# Designing a minibinder against CSEP0029

How does a small protein cover a greasy patch while satisfying the polar groups around it? On CSEP0029, a putative effector of Blumeria hordei, the binding site combines nonpolar side chains on strands with charged residues and loop backbone, which are costly to bury without partners. All structures and binding effects here come from computation, not experiment.

Target sequence: MRFFNMAFILQSAALFLPALASYKISHTNEEEKKFMCYNRAIYARDYWEEKLYADRLVQTKQKTEISMKDITNISWPTNKSDLVLYDDNNALHYYFHMLTSIADSVNIRGQTVLIRYSLLIDNYGRVCSIVMHEQGASESETRLLHDVIPELTHPFCVLFG

Starting binder, 63 residues: DKLSAEEVDELVDDAFEVIKNSEFADDDMSDDDIMAEAQKVFTLWAQEGTDLSFEEYLEEYLQ

Here is the predicted structure of the unmutated complex.
Amino acid sequence: MRFFNMAFILQSAALFLPALASYKISHTNEEEKKFMCYNRAIYARDYWEEKLYADRLVQTKQKTEISMKDITNISWPTNKSDLVLYDDNNALHYYFHMLTSIADSVNIRGQTVLIRYSLLIDNYGRVCSIVMHEQGASESETRLLHDVIPELTHPFCVLFG
Amino acid sequence: DKLSAEEVDELVDDAFEVIKNSEFADDDMSDDDIMAEAQKVFTLWAQEGTDLSFEEYLEEYLQ
Repeated sequence: MRFFNMAFILQSAALFLPALASYKISHTNEEEKKFMCYNRAIYARDYWEEKLYADRLVQTKQKTEISMKDITNISWPTNKSDLVLYDDNNALHYYFHMLTSIADSVNIRGQTVLIRYSLLIDNYGRVCSIVMHEQGASESETRLLHDVIPELTHPFCVLFG
Repeated sequence: DKLSAEEVDELVDDAFEVIKNSEFADDDMSDDDIMAEAQKVFTLWAQEGTDLSFEEYLEEYLQ
């Protein structure tokens, strides 16, 4: 089952380039997306209003575009990114948006770990991924969650639907 | 076929019942705690890319 994407692995050159994060997610309606994020599921309905707000910021040029290097740096330490980037012929621009309406805490070996989530969105309003962060002492001091929780192989939630 | 959101929900709900009826879940675990554990195990399984089915992975997790 995990190798369902082995049919997409015939696209292994694409998988090996950026397409490891790319499979037939293009059939998924944005409103029906589900992400499995370590201790919870996050559905499109959970972030929808913030996503629409972020989309407006993108359209009005109030969000700073991120580079592919920034995206790669998020995944680089593990070399095991399941990041989904929609691979169509359009020049695509990407943005991060830290969610404010969703935050969690979990207990890991007696320590409380505070979890925050950011959307990785493109210029067509598609949510490519959700990135899990550990929040440190201040709002600006975050680490990728997989650096704090060794069971996680990467900081991306798993997209289904 | 790729797992749909509904199929994931069903697998997680099944895991909830398995965990709830296991020795892993003591009387102090709330249903919310058990659900969080089920979701955690599913996420770890999905990230790992193992050849085990989710059900097999869960059995090993609960040992």

Each step makes substitutions in the reference, the best design so far, and is judged against it. Substituted residues always belong to the binder, and the residues they touch to the target.

## Val8Phe + Lys40Arg

Val8, in helix 1, rests against the target's Lys34, Met36 and Phe160. Lys40, in helix 2, lies against Tyr38, shares a backbone hydrogen bond with it and forms a salt bridge with Glu151. What does Val8Phe + Lys40Arg do to affinity?

It sharply lowers predicted affinity, and no reliable pose emerges. Arginine keeps the charge, so crowding by phenylalanine is plausible, but either could be responsible.

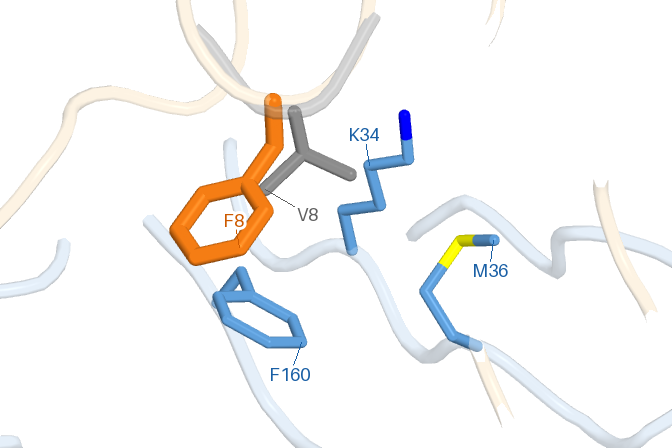
Val8Phe overlaid on the earlier pose by target Lys34, Met36 and Phe160, with the old side chain gray, the new orange and target residues blue. Only one of the repeated predictions is pictured each time, with dashes for its possible hydrogen bonds; only those that persist from model to model count as bonds in the text.

## Lys2Glu + Leu44Glu

Lys2, in the opening loop, grazes the target's Tyr23 and Leu159. Leu44, in helix 2, contacts Tyr38, Glu151 and Leu152. Say we introduce Lys2Glu + Leu44Glu: gain, loss or no real change?

A large predicted loss, with placement uncertain. Glu44 would put a negative charge in a partly greasy spot beside the target's Glu151, a likely penalty.

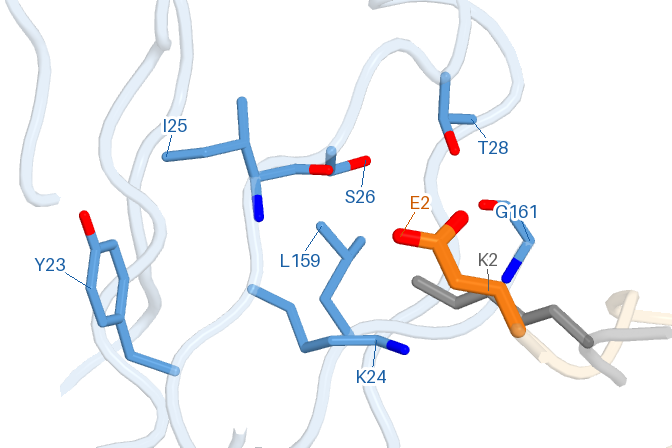
Lys2Glu with target residues including Tyr23 and Leu159.

## Ala46Leu

Ala46, in helix 2, sets its methyl group against the target's Val158. Does Ala46Leu strengthen, weaken or preserve binding?

It weakens binding greatly, by this estimate, and the complex cannot be modelled with confidence. Leucine suits a nonpolar neighbor chemically, so space is probably the obstacle.

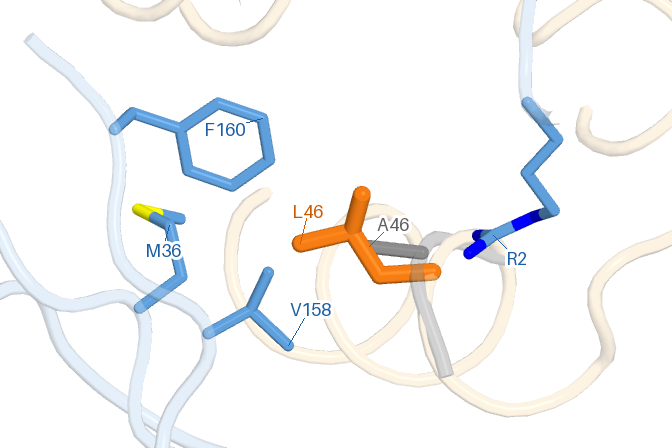
Ala46Leu overlaid on the earlier pose near target Val158 and Phe160.

## Ala5Tyr + Val8Phe

Ala5, in helix 1, touches the target's Lys34, while Val8 meets Lys34, Met36 and Phe160. Does Ala5Tyr + Val8Phe disrupt association?

Yes, predicted association suffers, though less than before, and the pose is again doubtful. Phe8 has now appeared in two losses, suggesting a poor fit, but never alone.

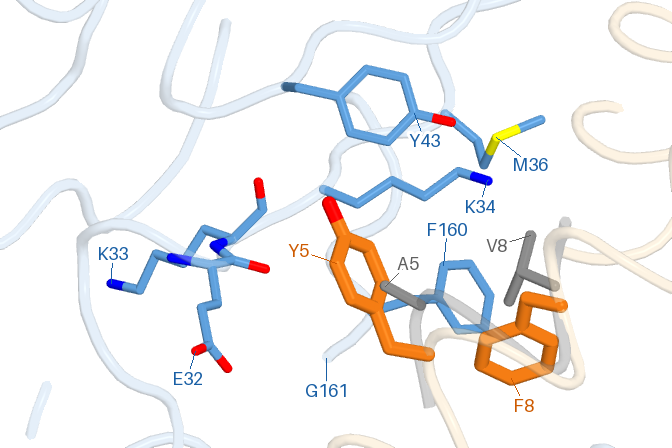
Ala5Tyr + Val8Phe overlaid on the earlier pose near target Lys34, Met36 and Phe160.

## Ala46Glu + Thr50Tyr

Ala46 faces the target's Val158, and Thr50, in a loop, brushes Arg2. What happens to affinity with Ala46Glu + Thr50Tyr?

Computed affinity drops steeply, leaving no dependable pose. A carboxylate against valine would shed water without gaining a partner, though the tyrosine may also contribute.

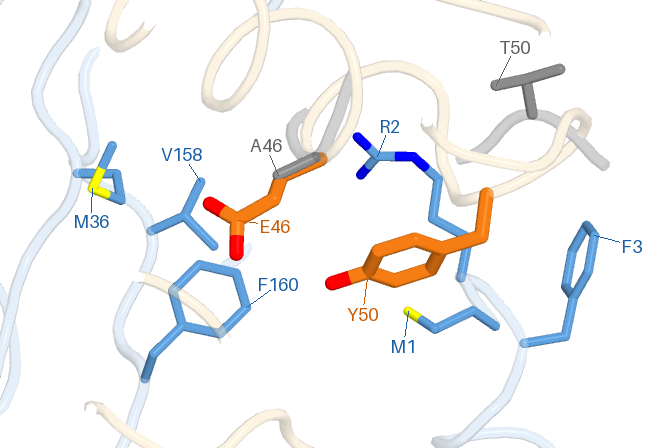
Ala46Glu + Thr50Tyr overlaid on the earlier pose near target Arg2 and Val158.

## Ala5Lys + Ala46Gly

These alanines touch the target's Lys34 and Val158, respectively. Should we expect gain, loss or little change from Ala5Lys + Ala46Gly?

A heavy predicted loss, without a trustworthy pose. Lys5 may repel the target's Lys34, while glycine removes a methyl contact and tends to loosen helices.

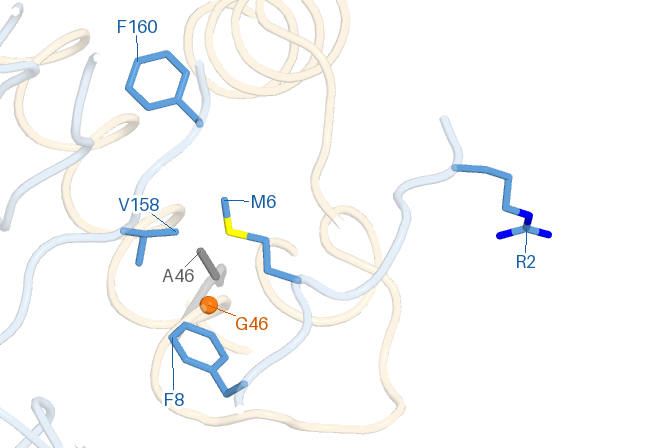
Ala46Gly with target residues including Val158 and Phe160.

## Trp45Asp + Ala46Tyr

Trp45, in helix 2, has no lasting target contact, whereas Ala46 meets Val158. Would Trp45Asp + Ala46Tyr strengthen, weaken or preserve binding?

The estimate is much weaker binding, with the arrangement unresolved. Tyrosine may be too large here, and losing tryptophan could unsettle the binder's own fold.

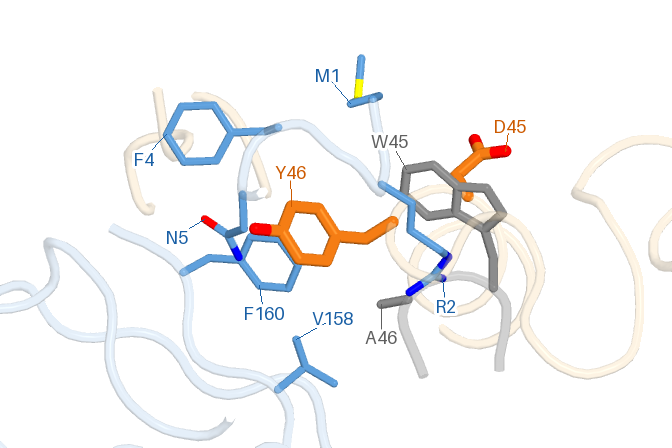
Trp45Asp + Ala46Tyr overlaid on the earlier pose near target Val158 and Phe160.

## Gln47Arg

Gln47, in helix 2, lies against the target's His154 and hydrogen-bonds to the backbone of Thr153, His154 and Phe156. Is association disrupted by Gln47Arg?

Yes, severely in the prediction, which finds no convincing pose. Glutamine's amide both donates and accepts hydrogen bonds; arginine's longer side chain only donates, and probably cannot match this backbone.

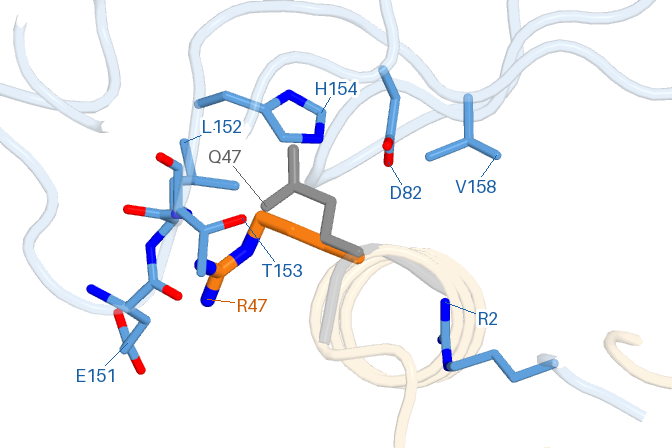
Gln47Arg overlaid on the earlier pose near target Thr153 and His154.

## Lys2Arg + Leu44Glu

Lys2 skims the target's Tyr23 and Leu159, and Leu44 meets Tyr38, Glu151 and Leu152. What does Lys2Arg + Leu44Glu do to affinity?

It lowers predicted affinity greatly, and placement stays uncertain. Glu44 has now accompanied large losses with either charge at position 2, making it the likelier cause.

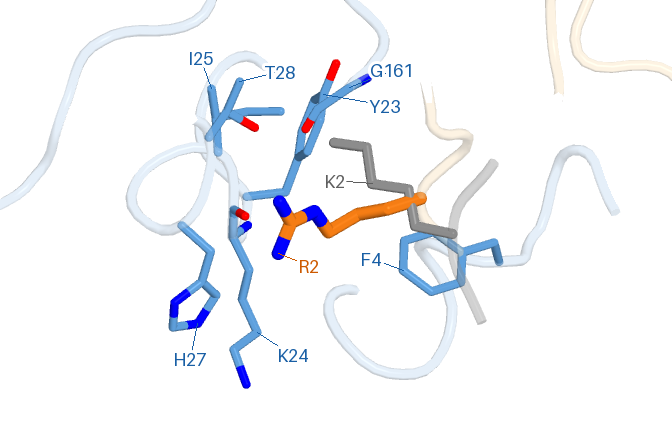
Lys2Arg overlaid on the earlier pose near target Tyr23, Lys24 and Ile25.

## Lys2Asn

Here Lys2, with its faint contacts to the target's Tyr23 and Leu159, changes alone. Gain, loss or no real change from Lys2Asn?

A large predicted gain, and this becomes the reference. Asn2 makes no persistent target contact, but the pose shifts and the backbone of binder Ala46 gains a hydrogen bond to the target's Asn79. The benefit seems indirect; local contacts do not explain it.

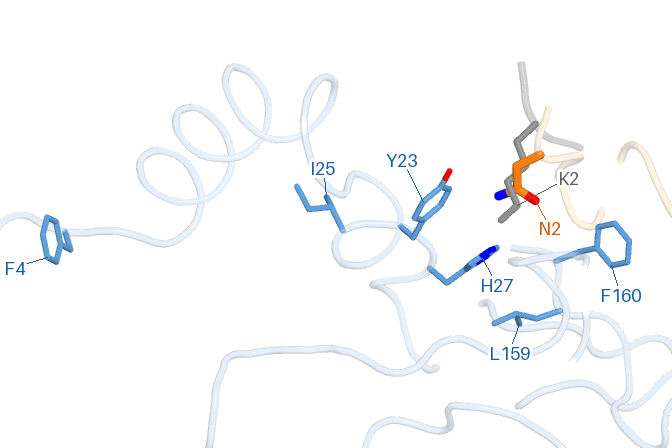
Lys2Asn with target residues including Tyr23 and Leu159.

## Ala5Met + Thr43Ser

Ala5 touches the target's Lys34. Thr43, in helix 2, now contacts Cys37 and Tyr38 and hydrogen-bonds to the Cys37 backbone. Does Ala5Met + Thr43Ser strengthen, weaken or preserve binding?

It weakens modelled binding considerably. Met5 adds contact with the target's Tyr43, and Ser43 keeps the hydrogen bond but stops packing against Cys37. Binder Gln47 takes over the Leu152 contact from Leu44 and loses its bond to Phe156. Threonine's methyl may help seat the helix.

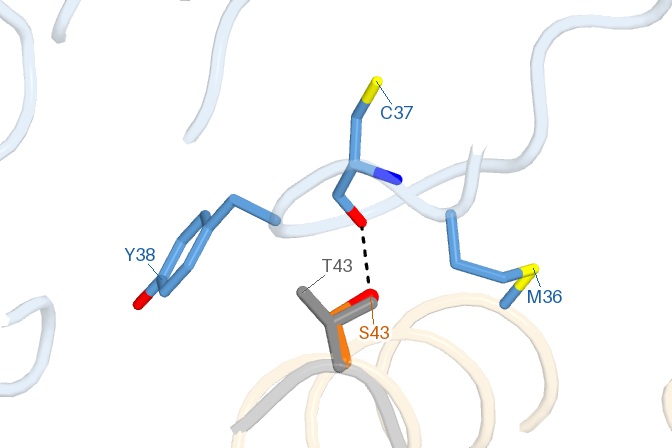
Thr43Ser with target Met36, Cys37 and Tyr38.

## Phe42Tyr + Ala46Val

Phe42, in helix 2, covers the target's Met36 and Phe160; Ala46 touches Val158 and bonds through its backbone to Asn79. Does Phe42Tyr + Ala46Val disrupt association?

Yes, the predicted disruption is large. The pose moves, Tyr42 loses Phe160 and Val46 loses Asn79, although binder Gln47 picks up Leu152. The added hydroxyl or valine's branching may displace the helix.

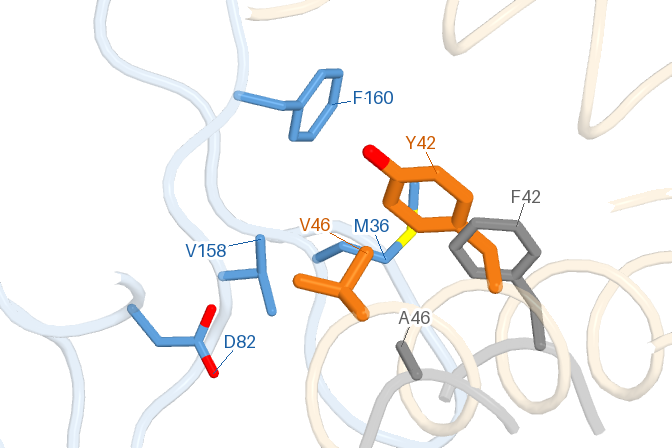
Phe42Tyr + Ala46Val with target Met36, Asp82, Val158 and Phe160.

## Phe42Met + Glu48Ala

Phe42 meets the target's Met36 and Phe160, while Glu48, also in helix 2, has no regular target partner. How does affinity respond to Phe42Met + Glu48Ala?

Predicted affinity rises, and both substitutions join the reference. Met42 keeps only Met36, but binder Gln39 and Lys40 now reach the target's Asn39, and Thr43 reaches Met36. Flexible methionine may let the helix settle, or alanine may stabilize it; their effects cannot be separated.

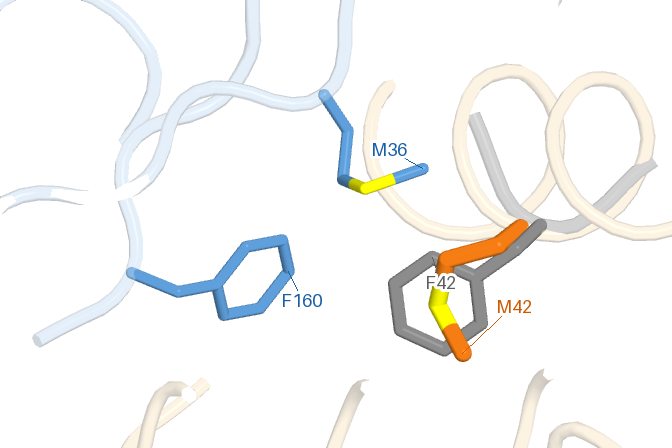
Phe42Met with target Met36 and Phe160.

## Lys40Leu + Gln47Asn

Lys40 engages the target's Tyr38, Asn39 and Glu151. Gln47 bonds to the backbone of Thr153, His154 and Phe156, and through its own backbone to Asn79. Is Lys40Leu + Gln47Asn a gain, a loss or neither?

A major predicted loss, with no credible pose. Leucine cannot form the salt bridge, and asparagine may be too short to reach the loop.

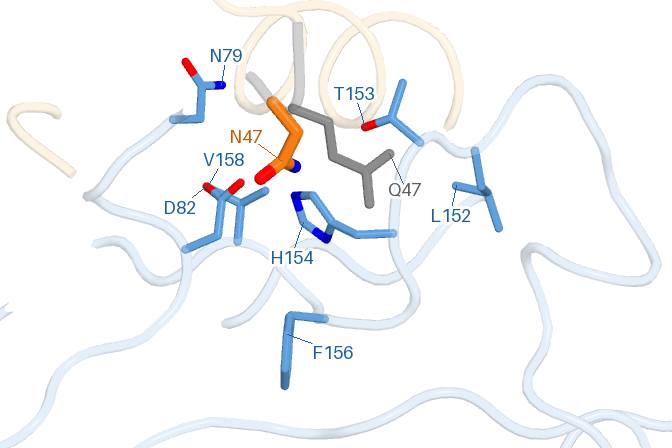
Gln47Asn overlaid on the earlier pose near target Thr153, His154 and Phe156.

## Ala36Asn + Gln47Leu

Ala36, in helix 2, only brushes the target's Asn39, while Gln47 bonds to the loop around His154. Will Ala36Asn + Gln47Leu strengthen, weaken or preserve binding?

It weakens binding greatly, by this estimate, and the pose is unreliable. Leucine's side chain cannot hydrogen-bond, a likely cause, though Asn36 is not tested separately.

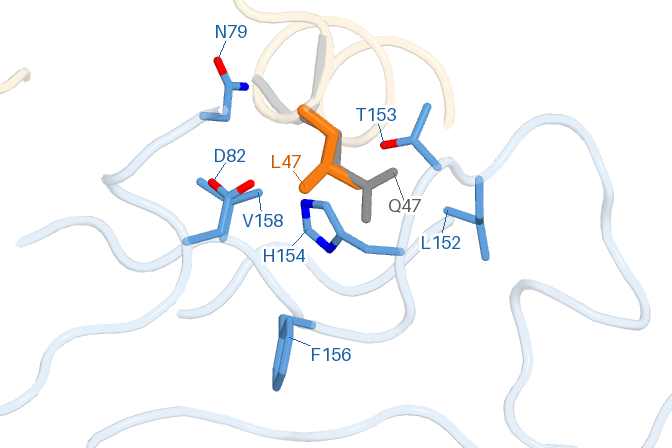
Gln47Leu overlaid on the earlier pose near target Thr153, His154 and Phe156.

## Ser4Thr + Gln39Asn

Ser4, in the opening loop, makes no sustained target contact. Gln39, in helix 2, lies against the target's Met36, Asn39 and Arg40. Does Ser4Thr + Gln39Asn disrupt association?

No, predicted association improves, and the pair enters the reference. The binder's Asn39 keeps those contacts and adds a hydrogen bond to the backbone of the target's Asn39. Thr4 grazes Phe160 and Gly161, and binder Val8 regains Lys34 as Lys40 leaves Asn39. The shorter amide may be better placed, but the credit belongs to the pair.

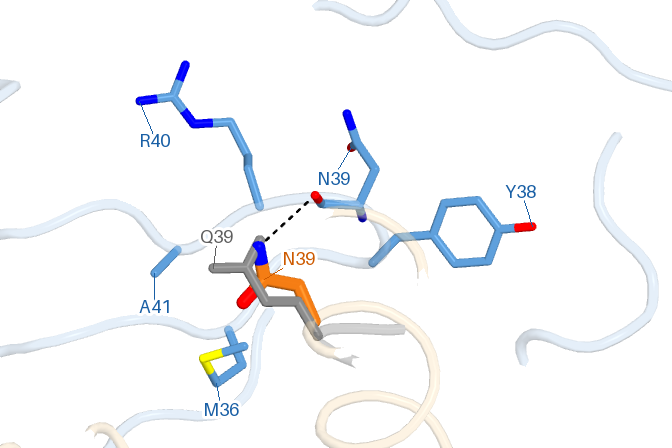
Gln39Asn with target Met36, Asn39 and Arg40.

## Ala5Met

Ala5 still touches the target's Lys34. What does Ala5Met alone do to affinity?

It leaves predicted affinity about the same, so the reference stands. Met5 reaches the target's Tyr43 as well, without evident benefit. This points toward Thr43Ser as the cause of the earlier paired loss, although the reference has since changed.

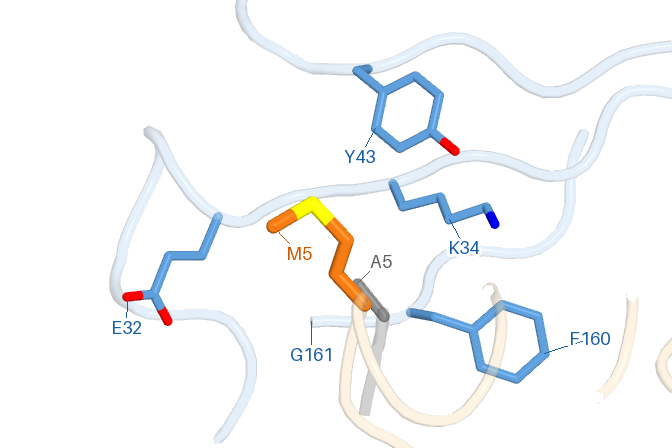
Ala5Met with target residues including Lys34 and Tyr43.

## Ala5Val + Gln47Trp

Ala5 meets the target's Lys34. Gln47 bonds to the backbone of Thr153, His154 and Phe156, to the His154 side chain and, through its own backbone, to Thr78. Gain, loss or no real change from Ala5Val + Gln47Trp?

A large predicted loss. Val5 adds Phe160, and Trp47 spreads across Tyr38, Asp82, Met132, Leu152, His154 and Val158, but retains only the hydrogen bond to Phe156. Binder Leu44 loses Leu152, and Ala46 loses Phe160. Broader packing apparently cannot replace the glutamine's bonds.

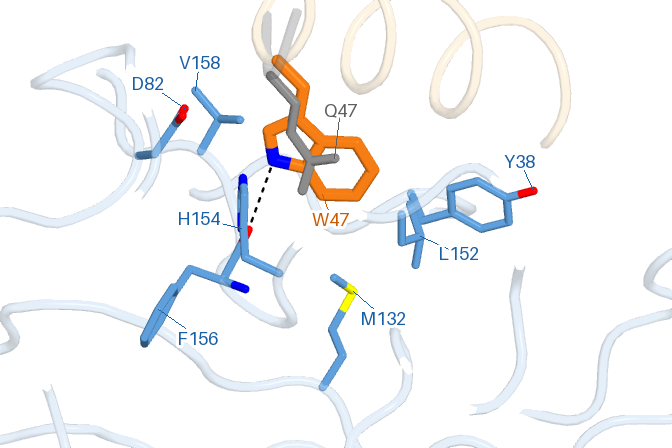
Gln47Trp with target residues including Tyr38, His154 and Phe156.

## The resulting design

The best design carries Lys2Asn + Ser4Thr + Gln39Asn + Phe42Met + Glu48Ala. It is predicted to bind far better than the start, with a confidently modelled interface.

Final sequence: DNLTAEEVDELVDDAFEVIKNSEFADDDMSDDDIMAEANKVMTLWAQAGTDLSFEEYLEEYLQ

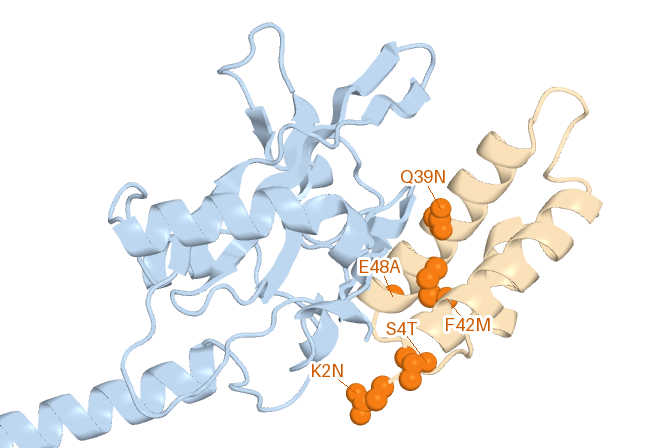
The final complex, with the target pale blue, the binder pale orange and side chains that differ from the start as orange spheres.

## What does this target want?

On the strands, the predictions favor modest nonpolar side chains: binder Leu3 and Val8 against the target's Phe160, Met42 against Met36, and Ala46 against Val158 and Phe160. Leu44 suits the neighboring Leu152.

Around them, the favored design supplies well-placed polar groups. Binder Gln47 bonds to the loop around the target's His154, Thr43 and Asn39 bond to the backbone at Tyr38 and Asn39, and Lys40 and Asp9 pair with Glu151 and Lys34. Asparagine is preferred at position 2, and position 5 tolerates methionine.

The predictions argue against replacing Ala46 or Gln47, where every alternative tried fared badly. On the weaker evidence of paired substitutions, they also disfavor phenylalanine at 8, serine at 43 and glutamate at 44.